# Substitutions in a minibinder against a bacterial MarR-type protein

The target was a bacterial HTH marR-type domain-containing protein.

Target sequence: MFFLRELPTRMMIDRYVSASGVGDTDTVAQALSMMREASQLGRILDAYFSNYNLSQLKFHILIVIDREPNTDSLRQSEINQRLDVSKPVLHRTVASLLDEGFLVRNDDTQDSRAHRLALTDAGKTMLAAILPGYFETISDYMEKKP

Starting binder sequence: SLEAAKEGIERMVSKAEELLEAVEKQGGNKNLMPAFNPAFKFIQKKYKKWQAKYGDEFKPLLDKLEELMNKINKLLKELQ

The two are predicted to dock like this:
């Protein structure tokens, strides 16, 4: 998360880079700018998903299952392979989606310990409802970005 | 461009048809209700913008969209 409201000037960055004897002013400035923009867009998207009582992680779980070309379900381990989150965080979030009725767990008759997860009709409807505004939110941010 | 606007309106008609169907089939689902109102408001926002700018040029499409919006609004009021 990036906490600076204003980016340091090139002169401010250059002063610290010169004093430390390490780094490149343009590279540091670019990295700080990238981090600030990512944090700003992240907060905007968090606000967007909160209107639907969702989170970005909940959205990402729904989309990684939905986008599978040849199946309608994934094991939780397969979902975790597609997401940059810890196993405990994924587990709690999947449990929440199950409780909310957006996912359903199907038993794998050949492995009772490997439960496949699929979107319910409600999960598909939720995903379809949020996608247009999600893309517009991203597009609006990118058009107004300095 | 007029081509982009027409395609956008056509896509929104399709999205309104999908929303109407979802409200008809799943309107009693309390966990899904938070999605219906913002999705409808998004459609209303796009309609107002296009009607103001292209109301005469794309009247049949915008009339269709308005008809769908009226149906959705009625169902959402009934589900309150």

All structures and binding effects here were predicted rather than measured, and could be mistaken.

## 1. K41A

Lys41, in the binder's second helix, had no lasting contact with the target. Benchmarked against the starting design, K41A was about equal in predicted binding. Alanine made no contact either, so the lysine seemed dispensable. The starting sequence remained the working design.

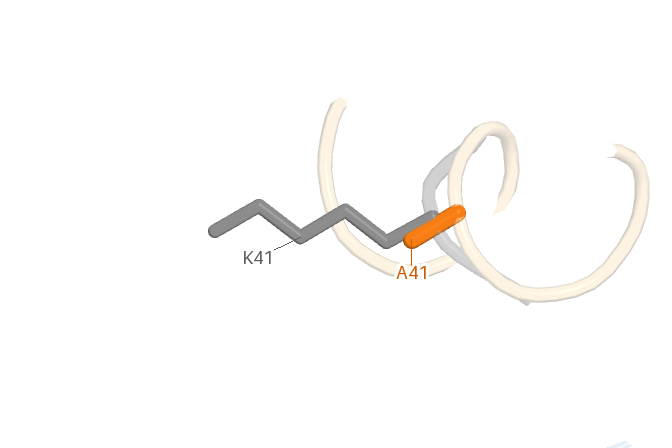
K41A, with the old side chain gray and the new one orange; target residues, blue in these close-ups, are too distant to appear. These views use one predicted model apiece and draw its polar contacts as dashes; the text counts only contacts that most of the models share.

## 2. L32P

Binder Leu32, in helix 2, rested against the target's Ala122, Thr125 and Met126. With L32P, predicted binding got worse, and no reliable pose emerged. Proline lacks leucine's reach and can disturb a helix, either of which could have mattered.

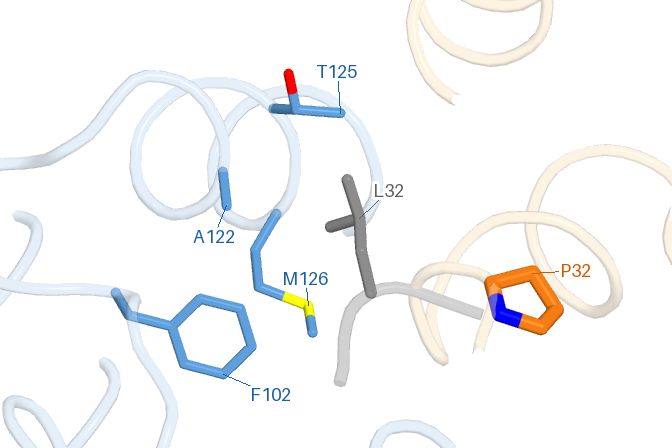
L32P, overlaid on the earlier pose, beside target Phe102, Ala122, Thr125 and Met126.

## 3. Q26W/A35I/F42N

Binder Gln26, in helix 1, touched target Asp121 and hydrogen-bonded to Thr125 and the Ala122 backbone. In helix 2, Ala35 met target Tyr52 and Met126, while Phe42 covered Pro132, Gly133 and Glu136. The variant's predicted affinity came out behind the working design's. Its placement was uncertain; crowding at 26 or 35 and the missing ring at 42 were all plausible causes.

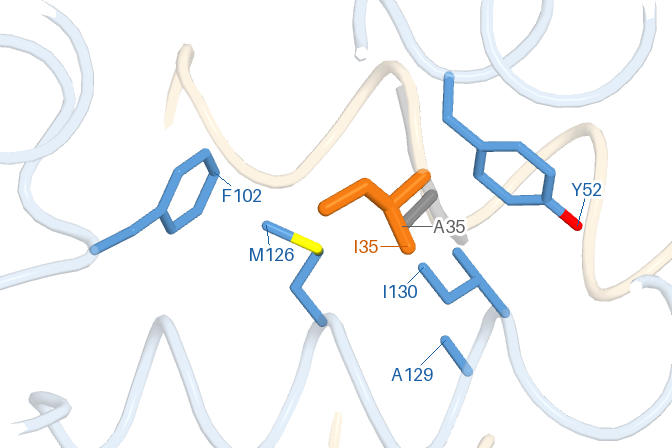
A35I among target Tyr52, Phe102, Met126, Ala129 and Ile130.

## 4. L32I/P34W/A39Q

In binder helix 2, Leu32 lay against target Ala122, Thr125 and Met126, Pro34 met Tyr52 and Asn53, and Ala39 grazed Tyr52 and Ala129. This variant was expected to bind less tightly than the working design. No dependable pose was found. Two small residues had grown and the leucine had changed shape, so the fit may have suffered in several places.

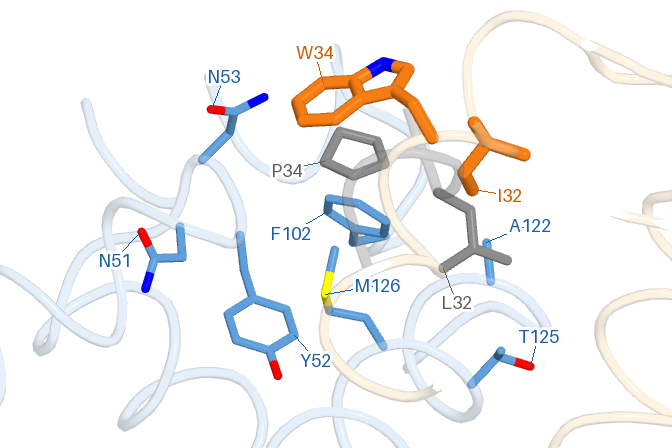
L32I and P34W, overlaid on the earlier pose, near target Tyr52, Asn53, Ala122, Thr125 and Met126.

## 5. Q26L/N37K

Binder Gln26 hydrogen-bonded to target Ala122 and Thr125, whereas Asn37, in helix 2, had no regular partner. The prediction was for looser binding than the working design's. With no trustworthy pose, the contacts could not explain the loss or assign it to either substitution.

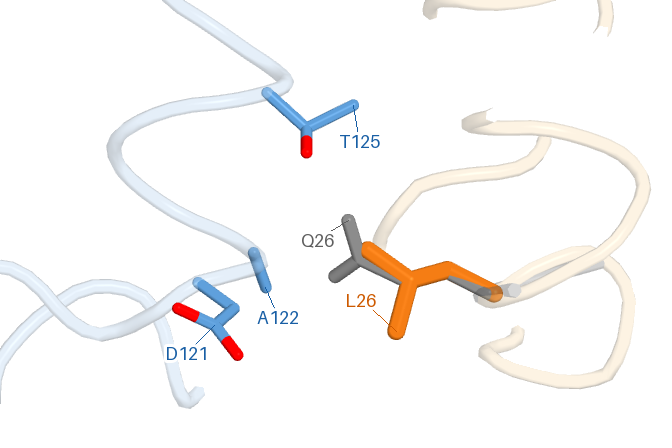
Q26L beside target Asp121, Ala122 and Thr125.

## 6. A22Q/Q26I/A35Y

Binder Ala22, in helix 1, brushed target Thr125, Gln26 hydrogen-bonded to that same residue, and Ala35 met Tyr52 and Met126. Predicted affinity decreased, and the binder could not be placed reliably. Tyrosine may have been too bulky at 35, although its effect was not isolated.

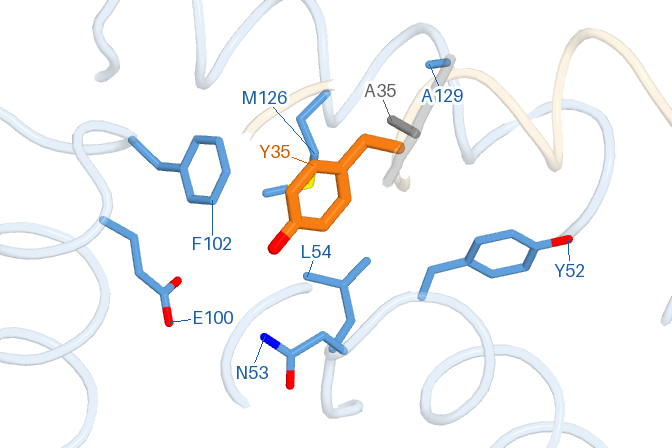
A35Y near target Tyr52, Leu54, Phe102 and Met126.

## 7. K15F/K41A

Binder Lys15, in helix 1, leaned on target Pro132, and Lys41 had no lasting partner. Benchmarked against the working design, the variant stood far higher in predicted binding. Phe15 contacted both Ala129 and Pro132 of the target, and binder Asn31 picked up target Phe102. Since K41A alone had been neutral, K15F probably supplied the gain: an aromatic ring suits an alanine and proline surface better than a charged chain does. This became the working design.

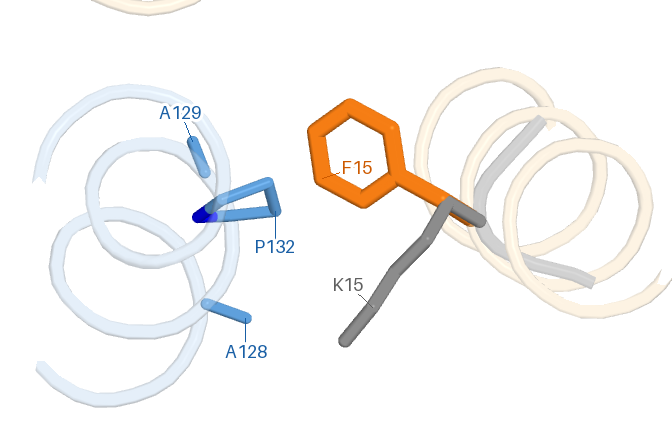
K15F beside target Ala128, Ala129 and Pro132.

## 8. G8A/Q26M/P38G

Binder Gly8, in helix 1, made no persistent contact, Gln26 hydrogen-bonded to target Ala122 and Thr125, and Pro38, in helix 2, rested on target Tyr52. Here predicted binding got better.

Met26 lay against target Asp121, Ala122 and Thr125, while Gly38 only skimmed Tyr52 and Ala8 touched nothing. Binder Lys25 gained a salt bridge to target Asp121, and Ala39 settled onto Ala129; Pro34 lost Asn53, and Ala35 lost Tyr52. Methionine's packing may have made up for the hydrogen bonds, or the helices may have benefited from alanine at 8 and the removal of a proline. All three substitutions were carried forward.

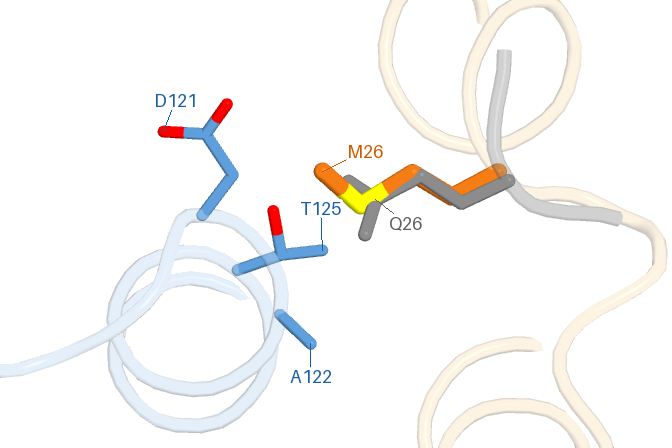
Q26M beside target Asp121, Ala122 and Thr125.

## 9. G38W/A39F/F42Y

Along binder helix 2, Gly38 skimmed target Tyr52, Ala39 sat on Ala129, and Phe42 covered Pro132, Gly133 and Glu136. Computed affinity came out far behind the working design's, without a credible pose. Enlarging three nearby side chains at once may have held the helix off the target.

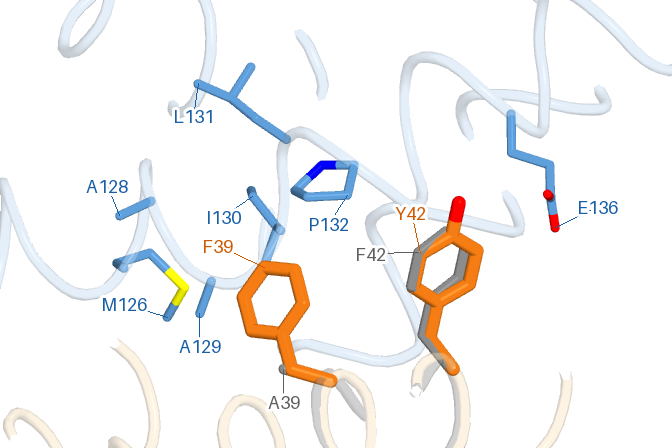
A39F and F42Y, overlaid on the earlier pose, near target Ala129, Ile130, Pro132 and Glu136.

## 10. F15L/L32A/F42Q

Binder Phe15 contacted target Ala129 and Pro132, Leu32 now touched Phe102 as well as Ala122, Thr125 and Met126, and Phe42 covered Pro132, Gly133 and Glu136. The variant was expected to bind less tightly than the working design.

The binder shifted. Leu15 met target Ala128 and Ala129, Ala32 kept only Phe102, and Gln42 moved to Tyr52. Binder Glu18, Ala22 and Met26 found new partners, but Met26 left target Asp121 and Thr125, and Asn31 lost its hydrogen bond to the Glu100 backbone. Shrinking three hydrophobic anchors together probably let the binder slide.

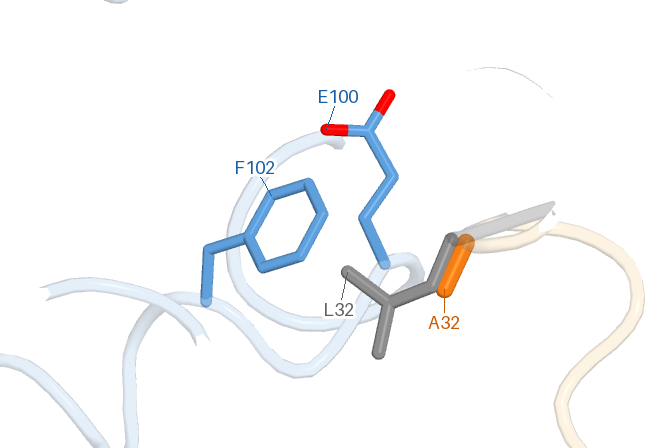
L32A near target Glu100 and Phe102, with the old binder overlaid on the new pose.

## 11. L32T

Binder Leu32 nestled among target Phe102, Ala122, Thr125 and Met126. The prediction for L32T was much looser binding. Threonine reached only Ala122. As a lone substitution, it gave clear evidence for this position's importance: a short, polar side chain apparently could not fill the largely hydrophobic pocket.

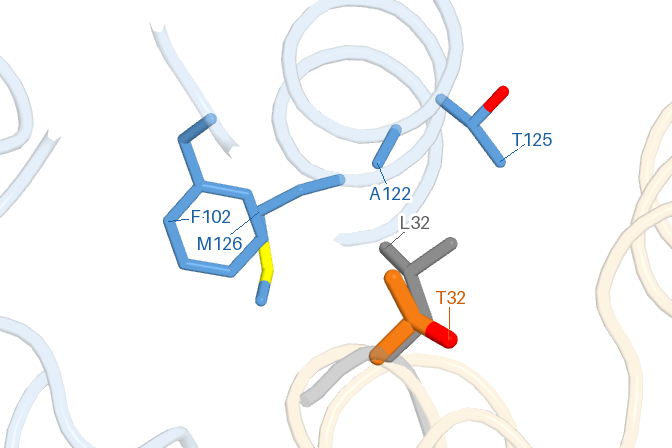
L32T among target Phe102, Ala122, Thr125 and Met126.

## 12. M26E/A39D

Binder Met26 lay against target Asp121, Ala122 and Thr125, and Ala39 sat on Ala129. Predicted affinity decreased sharply, and no reliable pose emerged. Glutamate could have been repelled by Asp121, and aspartate would be costly to bury against Ala129, but the two effects were not separated.

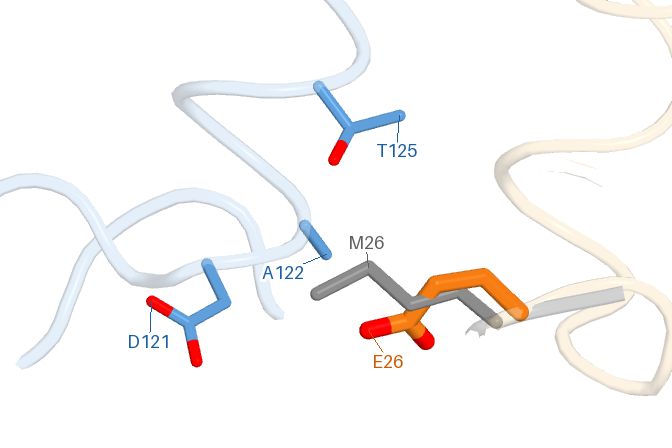
M26E beside target Asp121, Ala122 and Thr125.

## 13. F36H/F42K/K46Y

In binder helix 2, Phe36 touched target Thr125, Phe42 covered Pro132, Gly133 and Glu136, and Lys46 formed a salt bridge with Glu136. Benchmarked against the working design, the variant fell far lower in predicted binding. Its placement was uncertain. Giving up two hydrophobic rings and a charge pair together may have cost too much.

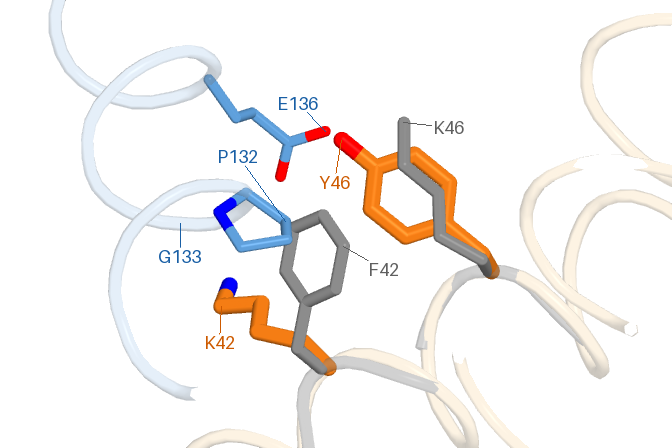
F42K and K46Y, overlaid on the earlier pose, near target Pro132, Gly133 and Glu136.

## 14. A8M/V13I/M26L

In binder helix 1, Ala8 and Val13 had no steady partners, while Met26 touched target Asp121, Ala122 and Thr125. Predicted binding stayed about where it was. Met8 and Ile13 remained out of contact, and Leu26 kept Asp121 and Thr125. Leucine thus seemed acceptable at 26, suggesting that variant 5 had suffered from N37K or from its different background. The working design was unchanged.

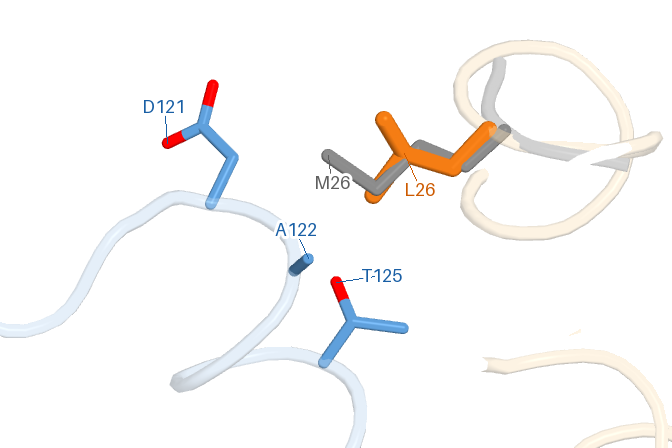
M26L beside target Asp121, Ala122 and Thr125.

## 15. L32H/P34L/F42Y

Binder Leu32 filled the pocket by target Phe102 and Met126, Pro34 rested on Tyr52, and Phe42 covered Pro132, Gly133 and Glu136. Modelled affinity came out far behind, with no dependable pose. A polar histidine in the leucine's pocket was a plausible cause, though the other substitutions could have contributed.

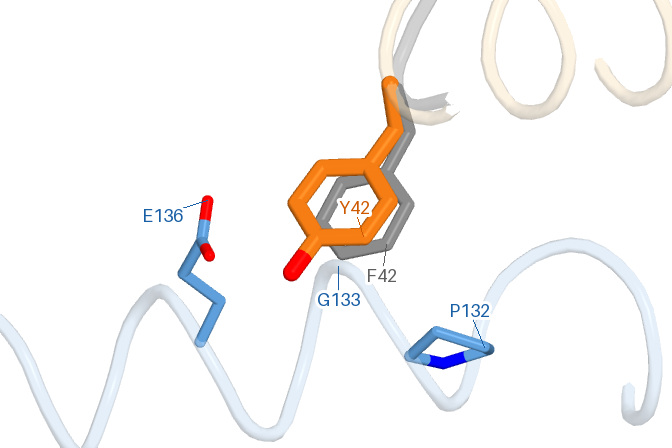
F42Y, overlaid on the earlier pose, near target Pro132, Gly133 and Glu136.

## 16. K25Q/L32Q/K46A

Binder Lys25 and Lys46 formed salt bridges with target Asp121 and Glu136 respectively, and Leu32 occupied its pocket by Phe102 and Met126. The variant was expected to bind far less tightly, and it could not be placed with confidence. Given the L32T result, polar glutamine at 32 was a likely burden, possibly compounded by the two missing charges.

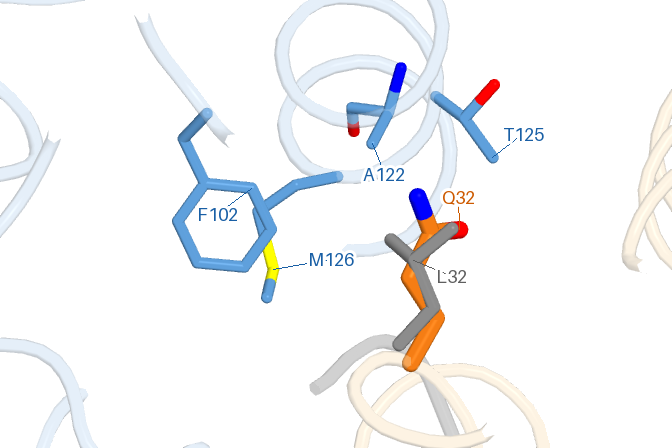
L32Q, overlaid on the earlier pose, among target Phe102, Ala122, Thr125 and Met126.

## 17. G38I

Binder Gly38, having no side chain, only skimmed target Tyr52. The prediction for G38I was tighter binding than the working design's. Ile38 reached target Tyr48, Tyr52, Leu54 and Ile130, apparently filling a hydrophobic hollow that glycine had left empty.

Binder Asn37 and Ala41 also met target Tyr52, and Pro34 moved from Tyr52 to Leu54. The binder's Lys25 lost its salt bridge to Asp121 and Met26 lost Ala122, but the new packing seemed to outweigh both. G38I was kept.

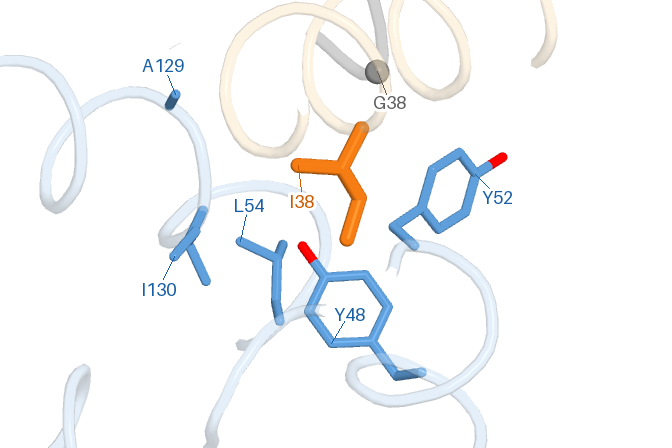
G38I among target Tyr48, Tyr52, Leu54, Ala129 and Ile130.

## What the target wanted from a binder

Variant 17 was the best design overall, carrying G8A/K15F/Q26M/P38I/K41A relative to the start. Its predicted binding was far stronger than the starting design's, and its interface was modelled with confidence.

Final binder sequence: SLEAAKEAIERMVSFAEELLEAVEKMGGNKNLMPAFNIAFAFIQKKYKKWQAKYGDEFKPLLDKLEELMNKINKLLKELQ

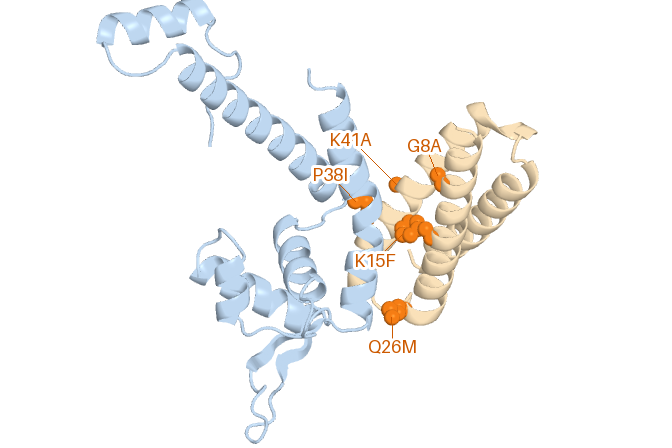
The final complex, with the target pale blue, the binder pale orange and side chains differing from the start as orange spheres.

The predictions favored hydrophobic side chains matched in size to the target's surface. Binder position 32 called for leucine against target Phe102, Ala122, Thr125 and Met126, and every variant that replaced it fared worse. Isoleucine suited position 38, among Tyr48, Tyr52, Leu54 and Ile130. Phenylalanine suited 15, over Ala129 and Pro132, and 42, over Pro132, Gly133 and Glu136, although 42 was never changed alone. Position 26 accepted methionine or leucine beside Asp121 and Thr125.

Around these anchors, the favored design kept binder Asn31 hydrogen-bonded to the target's Glu100 backbone, Lys45 and Lys46 paired with target Glu136, and small alanines at 35 and 39. The predictions argued most directly against proline or a short polar residue at 32. On the weaker evidence of combined substitutions, they also discouraged bulk at 34, 35 and 39, acidic residues at 26 and 39, and polar replacements for Phe42.